Antibody mutations against a Pseudogymnoascus maltose/galactoside acetyltransferase domain-containing protein

The target is a maltose/galactoside acetyltransferase domain-containing protein from Pseudogymnoascus, possibly a single domain of it: MASALEHLNVRDLTKEELDAATECERQIADLKFIPSIDGHDVCDDPTRLGIASEAFYKKFNPWSKMGGRNIQLQAFRFDKRAKLPMYGGSMLFIPTVITGSATIAGQALKVGSYVELTSDVTVEPQVCCLVFRAN

The starting antibody Fv, with VH and VL each numbered sequentially: VH: QVQLVQSGAEVKKPGASVKVSCKAFGYSTDFSPTHWVRQAPGQGLEWVGWIHPEEGDTNYAQKFQGRVTMTRDTSISTAYMELSRLRSDDTAVYYCARGLGFNNFLIIWGQGTMVTVSS VL: DIQMTQSPSSVSASVGDRVTIACRASESVYNYLNWYQQRPGKAPQLLIYAATRLQSGVPSRFSGSGSGTDFTLTINSLQPEDFATYYCQQDNSDSYTFGGGTKLEIK

Predicted starting complex, target first:
């Protein structure tokens, strides 16, 4: 019987990717974030998010990491425990700011890495993140 | 501000091909796929396909498989859609559209290109 | 491809009315559902993304609701500039399917 706690696929960002993700977060920090039905806050300005994420996208290249599928970017804020639903497909979860002992599926989050997800997970606060979704 | 500017109207006979261009201007944030959407006179919007600007990958609606080819020239920020073996029911306005950044909501639309196929 | 069905195909309403437009997907698209407005002779414009989120600059009289397969666009207090055709569109899959459209005519 497999353990109740499964290992997540965690990858390191390169320095260039991390620097770009940090800059993206600085540009979006003051944008409008609104509550979602799932309990986390989501950036409600896709135009500004798109502009702010350009440098990160070019370095990170989510197309190559996710097989060139329909990819969408979201930015989230987890100020309390909340679910992150998969809605099918896959996700790349990139923490950009962590306060305290944030976790995803019980595993500690770290700025400078990203997590590959293929199922719904629970996120423990406090974390700001970028999420690529592919279906 | 980003704009999409399309090539001019085309009149074609059945059996011919048409190639429509879509050039992006402004700040270079174009790393979302470029979509092609058509609209026959008095009808609704119909998705034709997309092409990824850097990777060149394409995906076409099943209806257009084998008749549509999408290409791009990254040096001039231009995407192309070519539709072959034209028939009268291909008469439509053809739009290019794309998201901004990685948001694939179709935020930016070209002005449309009227393609008329008549005997 | 995921099929998107809109109803009604057309509606006549007066300025100030509340109008509701439905969109149904042939399979779950979760919240990957967008709404577009197209005024006569113009290219479509994004109105709502992710089922419920207003695009920047869209008046608060517009709202979206639903998830999964059933979605609704609501216009509260209809204005003359809202005379247009409205399309839902899913972006859950690689094939970006549109609904058939709903033409809103102002009496």
């Amino acid at each position: 019987m497999a353990s109740a706690l499964e290992h997540l696929n965690v990858r390191d960002l390169t320095k260039e990717e991390l620097d770009a993700a940090t800059e993206c977060e600085r540009q979006i920090a003051d944008l409008k974030f609104i509550p979602s039905i799932d309990g986390h806050d989501v950036c409600d300005d896709p135009t500004r998010l798109g502009i702010a994420s350009e440098a990160f996208y070019k370095k990170f290249n989510p197309w190559s990491k996710m097989g060139g599928r329909n990819i969408q970017l979201q930015a989230f804020r987890f100020d309390k425990r909340a679910k992150l639903p998969m809605y099918g497909g896959s996700m790349l979860f990139i923490p950009t700011v962590i306060t305290g002992s944030a976790t995803i599926a019980g595993q500690a989050l770290k700025v400078g890495s990203y997590v590959e997800l293929t199922s719904d997970v629970t996120v423990e606060p406090q974390v700001c993140c970028l999420v690529f979704r592919a279906n | 501000q980003v704009q999409l500017v399309q090539s001019g109207a085309e009149v074609k006979k059945p059996g011919a091909s048409v190639k429509v261009s879509c050039k992006a201007f402004g700040y270079s944030t174009d790393f979302s796929p470029t979509h092609w959407v058509r609209q026959a006179p008095g009808q609704g919007l119909e998705w034709v396909g997309w092409i990824h600007p850097e990777e060149g990958d394409t995906n076409y609606a099943q209806k257009f498989q084998g008749r549509v080819t999408m290409t791009r020239d990254t040096s001039i920020s231009t995407a192309y859609m070519e539709l072959s073996r034209l028939r009268s029911d291909d008469t439509a306005v053809y739009y290019c559209a794309r998201g901004l950044g990685f948001n694939n909501f179709l935020i930016i639309w070209g002005q449309g290109t009227m393609v008329t196929v008549s005997s | 491809d995921i099929q998107m069905t809109q109803s009604p195909s057309s509606v006549s309403a007066s300025v100030g009315d509340r109008v509701t437009i439905a969109c149904r997907a042939s399979e779950s698209v979760y919240n990957y559902l967008n709404w577009y407005q197209q005024r006569p002779g113009k290219a479509p414009q994004l109105l709502i993304y992710a089922a419920t989120r207003l695009q920047s600059g869209v008046p608060s009289r517009f709202s979206g609701s639903g998830s999964g397969t059933d979605f609704t666009l609501t216009i509260n207090s209809l204005q003359p500039e809202d005379f247009a055709t409205y399309y839902c569109q899913q972006d859950n899959s690689d094939s970006y399917t549109f609904g058939g459209g709903t033409k809103l005519e102002i009496k």

All structures and changes in binding described here come from computation, not experiment.

What does VL Y32F do to the starting design? It is expected to enhance affinity. In CDR-L1, the tyrosine rests against target Q72 and Y87. Phenylalanine keeps both contacts and also reaches target R133, which gains a hydrogen bond from VL N92. The ring therefore seems to be the useful part, and the hydroxyl dispensable. This design becomes the reference, on which each round builds and which only a predicted improvement replaces.

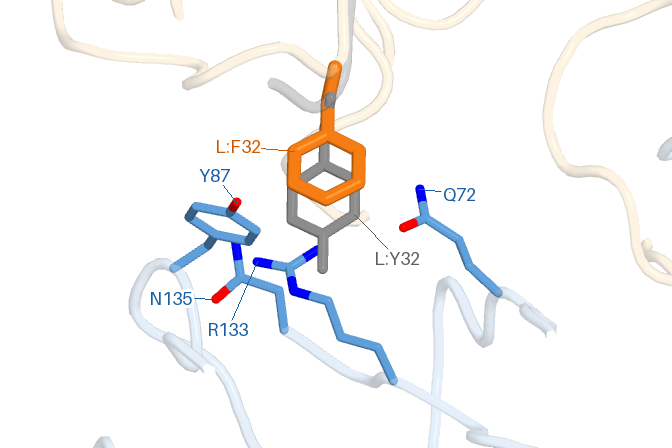
VL Y32F, with the old side chain in gray, the new one in orange, and target Q72, Y87, R133 and N135 in blue. Each close-up shows one of several predicted models, with close polar atoms joined by dashes; the description keeps to bonds found in a majority of the models.

How does VH T29N + VH H52L + VL Y30I + VL N92E compare with the reference? It is predicted to weaken binding greatly. In the reference, VH T29 grazes target E54, VH H52 lies against target W63, VL Y30 meets target Y87, and VL N92 hydrogen-bonds to target R133. Losing the rings may matter, but the variant cannot be placed reliably on the target, so the cause is uncertain.

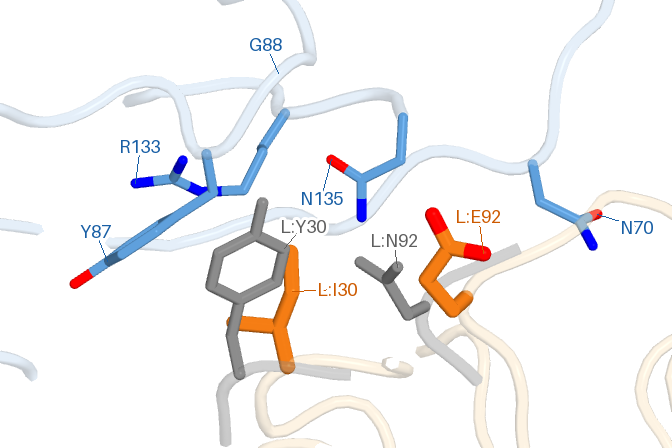
VL N92E and VL Y30I near target N70, Y87, R133 and N135.

What follows from VH F105L + VL Y30E + VL D91Y + VL S93Y? Affinity is expected to fall sharply. The first two mutations remove aromatic rings that face target P46 and Y87, while the others add bulk to CDR-L3 near target N70, Q72 and N135. Lost packing and crowding are both plausible, but there is no dependable model of the complex to distinguish them.

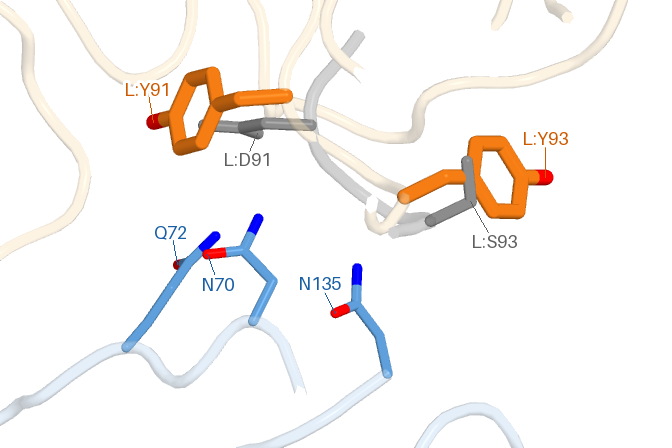
VL S93Y and VL D91Y beside target N70, Q72 and N135.

How does VH E55M + VL Y49F + VL Q55T + VL S93Q fare? Much weaker binding is predicted. The methionine still touches target W63, and neither VL T55 nor VL Q93 makes lasting contact. In the framework, VL F49 stays against target P46 but lacks the hydroxyl that bonds to target D44. Elsewhere, VH W50 leaves target W63 and VH N103 stops packing against target P46. No single mutation can be blamed.

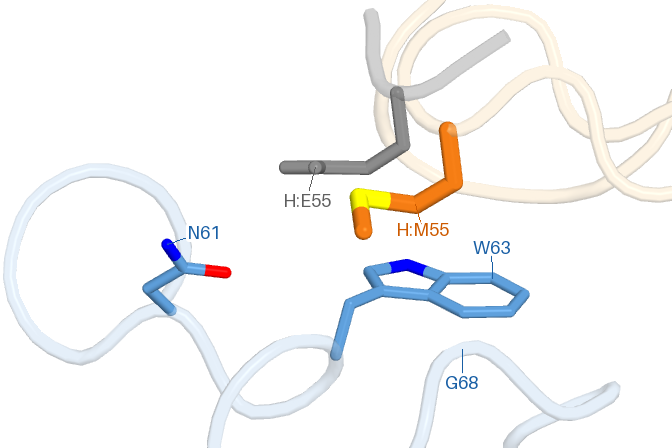
VH E55M with target N61, W63 and G68.

What happens with VL F32H alone? It is expected to reduce affinity greatly. Phenylalanine sits against target Q72, Y87 and R133, whereas histidine only brushes target Q72, Y87 and N135. The backbone hydrogen bond from VL D91 to target Q72 also disappears. A smaller, more polar ring apparently fills this site poorly.

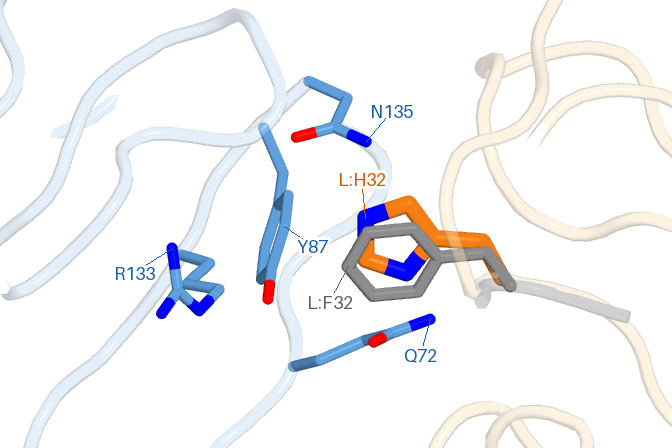
VL F32H among target Q72, Y87, R133 and N135.

Where does VH H52W + VL R53F + VL D91N + VL N92R lead? This round is predicted to weaken binding. VH W52 turns from target W63 to R69, and VH P33, W50 and D57 also lose contacts with target W63. VL F53 touches target I34 and V42 but cannot keep the salt bridge to D44. The VL N91 backbone bonds to target N70 and N135 instead of Q72, and VL R92 loses the bond to target R133. The new contacts seem insufficient to repay these losses.

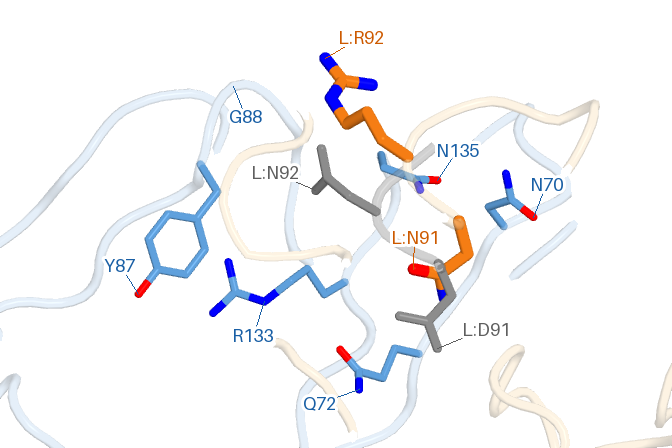
VL N92R and VL D91N near target N70, Q72, R133 and N135.

What is the effect of VH F105W? A large loss of affinity is expected. The CDR-H3 phenylalanine lies against target P46, a common pairing of aromatic ring and proline. With the larger tryptophan, this sequence yields no trustworthy bound structure, so contacts cannot explain the result.

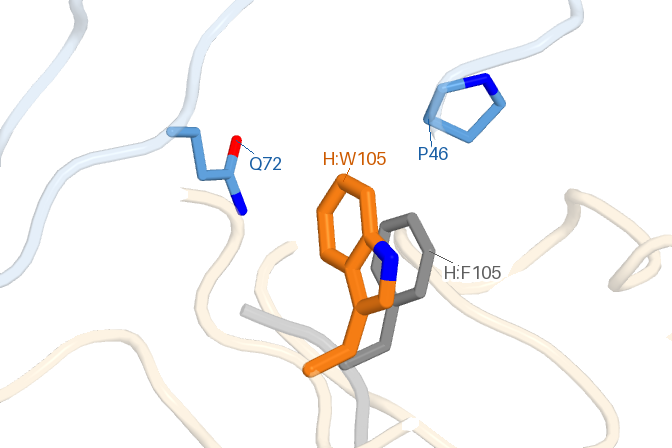
VH F105W beside target P46 and Q72.

How does the design respond to VL N92L? Predicted binding is essentially unchanged, and the reference keeps asparagine. That residue hydrogen-bonds to target R133 and, through its backbone, to target N135. Leucine simply leans on target N135, and the VL D91 bond to target Q72 goes too. Packing may compensate, or these bonds may be worth little in competition with water.

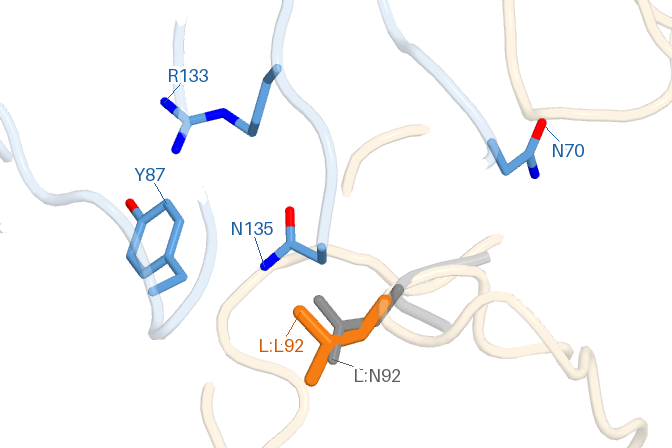
VL N92L with target N70, Y87, R133 and N135.

What comes of VH F31W + VH N104M + VL F32Q + VL D94R? Together they are predicted to weaken binding severely. VH W31 keeps target Y57 and K58, and VH M104 extends its contact from target Q72 to N70 and I71. VL Q32, however, gives up the ring's packing. VL R94 loses the salt bridge to target R69 and the bond to the target N70 backbone, and brings like charges together. The VL mutations look the likelier causes, though neither is isolated.

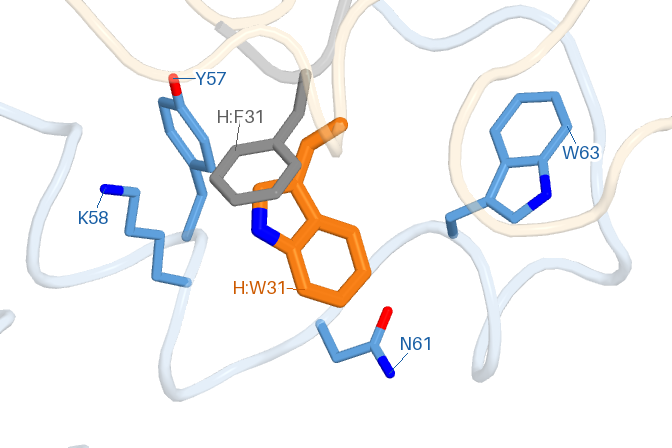
VH F31W near target Y57, K58, N61 and W63.

What does adding a hydroxyl through VH F31Y do? It is expected to reduce affinity. The CDR-H1 ring stays on target Y57 and K58, now also touching E54 and hydrogen-bonding to E54 and K58, while VL N92 loses its bond to target R133. These contacts do not readily explain the decline, although stripping water from polar groups can cost more than new bonds return.

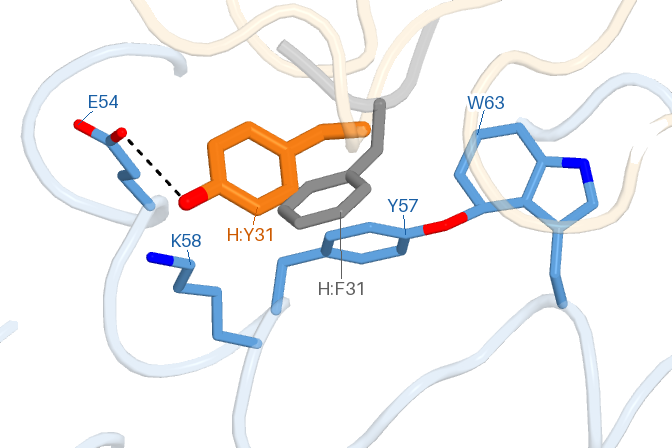
VH F31Y beside target E54, Y57, K58 and W63.

And VL R53N? The prediction is for far weaker binding. The CDR-L2 arginine rests on target I34 and forms a salt bridge with target D44. Short, neutral asparagine cannot supply that charge pair, a plausible reason, although the variant's position on the target is uncertain.

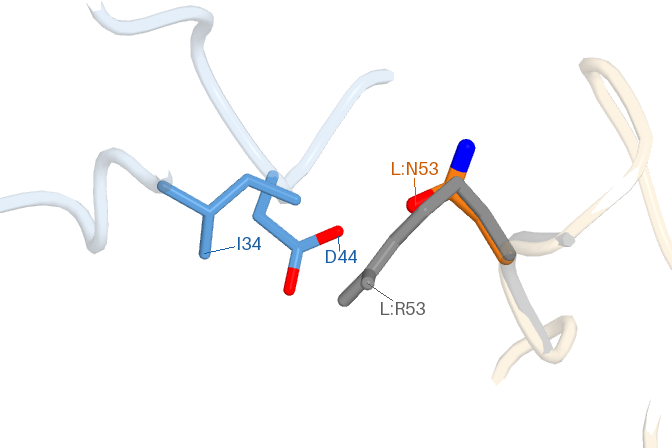
VL R53N laid onto the reference's pose, with target I34 and D44.

How does VH Y27K + VH E55D + VH L100F + VL D91Y turn out? Lower affinity is expected. VH K27 abandons the tyrosine's packing and hydrogen bond with target E54. VH D55 adds a bond to target W63, VH F100 stays on target T47, and VL Y91 lies against target Q72 while its backbone bond moves to N70. Losing target E54 may contribute, as may the loss of the VH P33 packing and VH D57 bond with target W63.

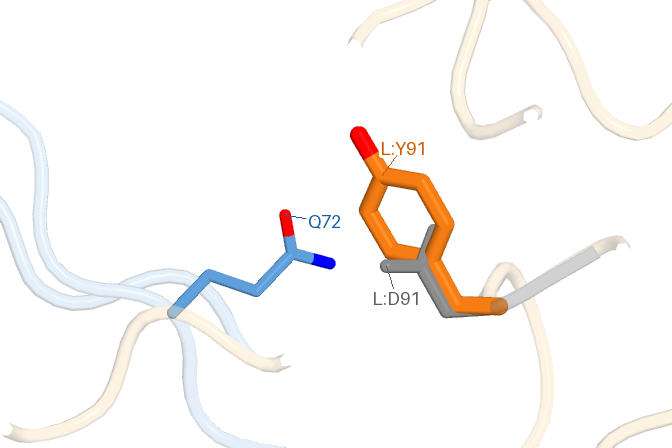
VL D91Y next to target Q72.

What results from VH D57V + VH N103Y + VL F32V + VL R53N? This combination is predicted to weaken binding greatly. The replaced residues contact target W63, P46, the Q72 patch and D44, respectively, and no reliable structure shows what their successors do. VL R53N is already very costly alone, so little can be learned about the others.

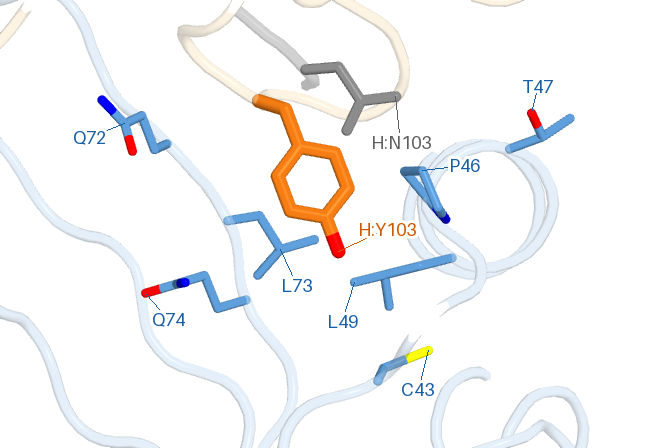
VH N103Y near target P46, T47, L49, Q72 and L73.

What difference does VH F31D make? A steep drop in affinity is expected. Phenylalanine covers target Y57 and K58, whereas aspartate touches and hydrogen-bonds to target Y57 only. VH P33, W50 and D57 lose contacts with target W63, while VH H52 and F102 gain some. Taken with the tyrosine result, this suggests that the helix face suits a nonpolar ring better than extra hydrogen bonds.

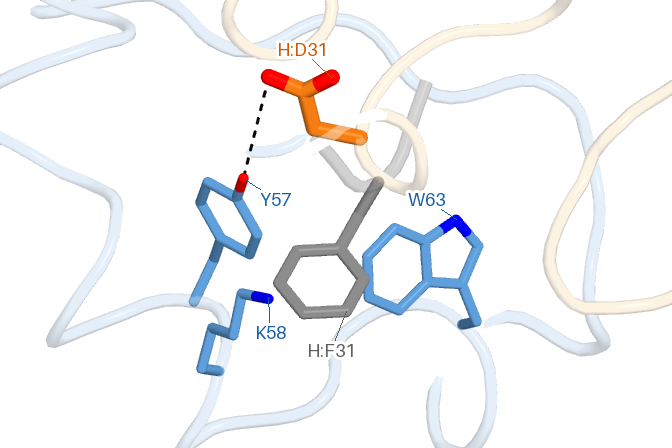
VH F31D with target Y57, K58 and W63.

What does removing a hydroxyl through VL Y96F do? It is expected to reduce affinity. The CDR-L3 tyrosine hydrogen-bonds to target N70, which phenylalanine can only rest against. VH W50 and D57 also lose contacts with target W63, although VH F102 gains one. This hydroxyl may help hold the antibody in register.

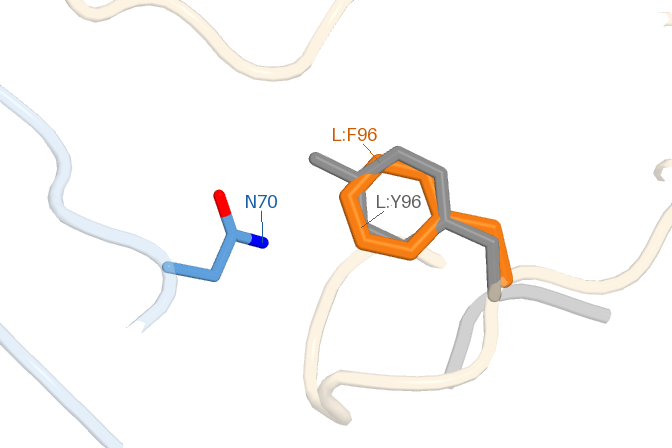
VL Y96F beside target N70.

How does VH G101F + VH F102L + VH F105W + VL N31Q fare? It is predicted to strengthen binding greatly, and becomes the reference. In CDR-H3, the glycine only grazes target G50, but VH F101 spreads over target T47, G50 and I51. VH L102 keeps target S53, E54, Y57 and L73 and adds G50. VH W105 stays on target P46, and VL Q31 brushes target Y87. Fuller coverage of the helix is a plausible explanation, though no mutation can be credited individually. Since VH F105W is so costly alone, its fit apparently depends on the accompanying changes.

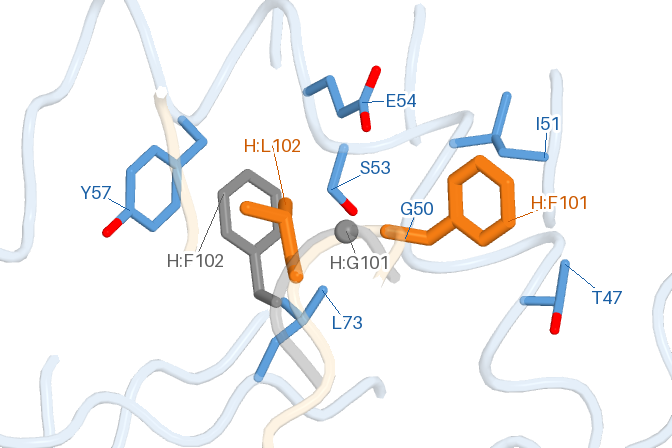
VH F102L and VH G101F with target T47, G50, I51, S53, E54, Y57 and L73.

The best design overall, predicted to bind far more strongly than the start, carries VH G101F + VH F102L + VH F105W + VL N31Q + VL Y32F: VH: QVQLVQSGAEVKKPGASVKVSCKAFGYSTDFSPTHWVRQAPGQGLEWVGWIHPEEGDTNYAQKFQGRVTMTRDTSISTAYMELSRLRSDDTAVYYCARGLFLNNWLIIWGQGTMVTVSS VL: DIQMTQSPSSVSASVGDRVTIACRASESVYQFLNWYQQRPGKAPQLLIYAATRLQSGVPSRFSGSGSGTDFTLTINSLQPEDFATYYCQQDNSDSYTFGGGTKLEIK

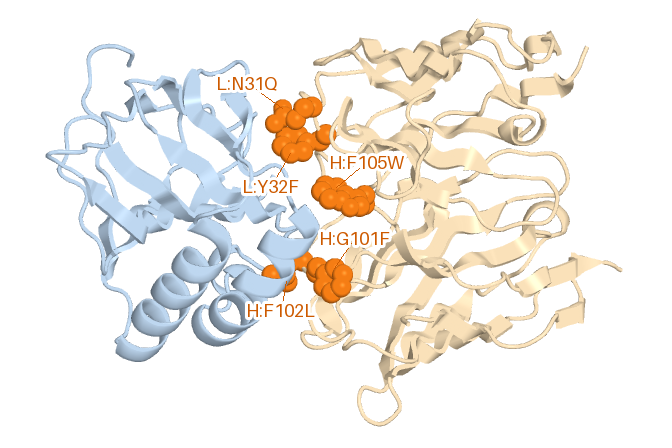
The final complex, with the target in pale blue, the antibody in pale orange, and side chains that differ from the start as orange spheres.

The predictions favor nonpolar cover along the target helix from P46 to K58: aromatic rings at VH 101 and 105 together with leucine at VH 102, and phenylalanine at VH 31. They also favor phenylalanine at VL 32, against target Q72, Y87 and R133. Around these sit matched polar partners: a positive charge at VL 53 for target D44, a hydroxyl at VL 96 for target N70, and probably a negative charge at VL 94 for target R69. VL 92 accepts asparagine or leucine.

The changes to avoid are polar replacements at VH 31 or VL 32, loss of those polar partners, and tryptophan at VH 105 on its own. The cluster of VH P33, W50, H52, E55 and D57 around target W63 also looks worth preserving, since it loosens in many variants with weaker predicted binding.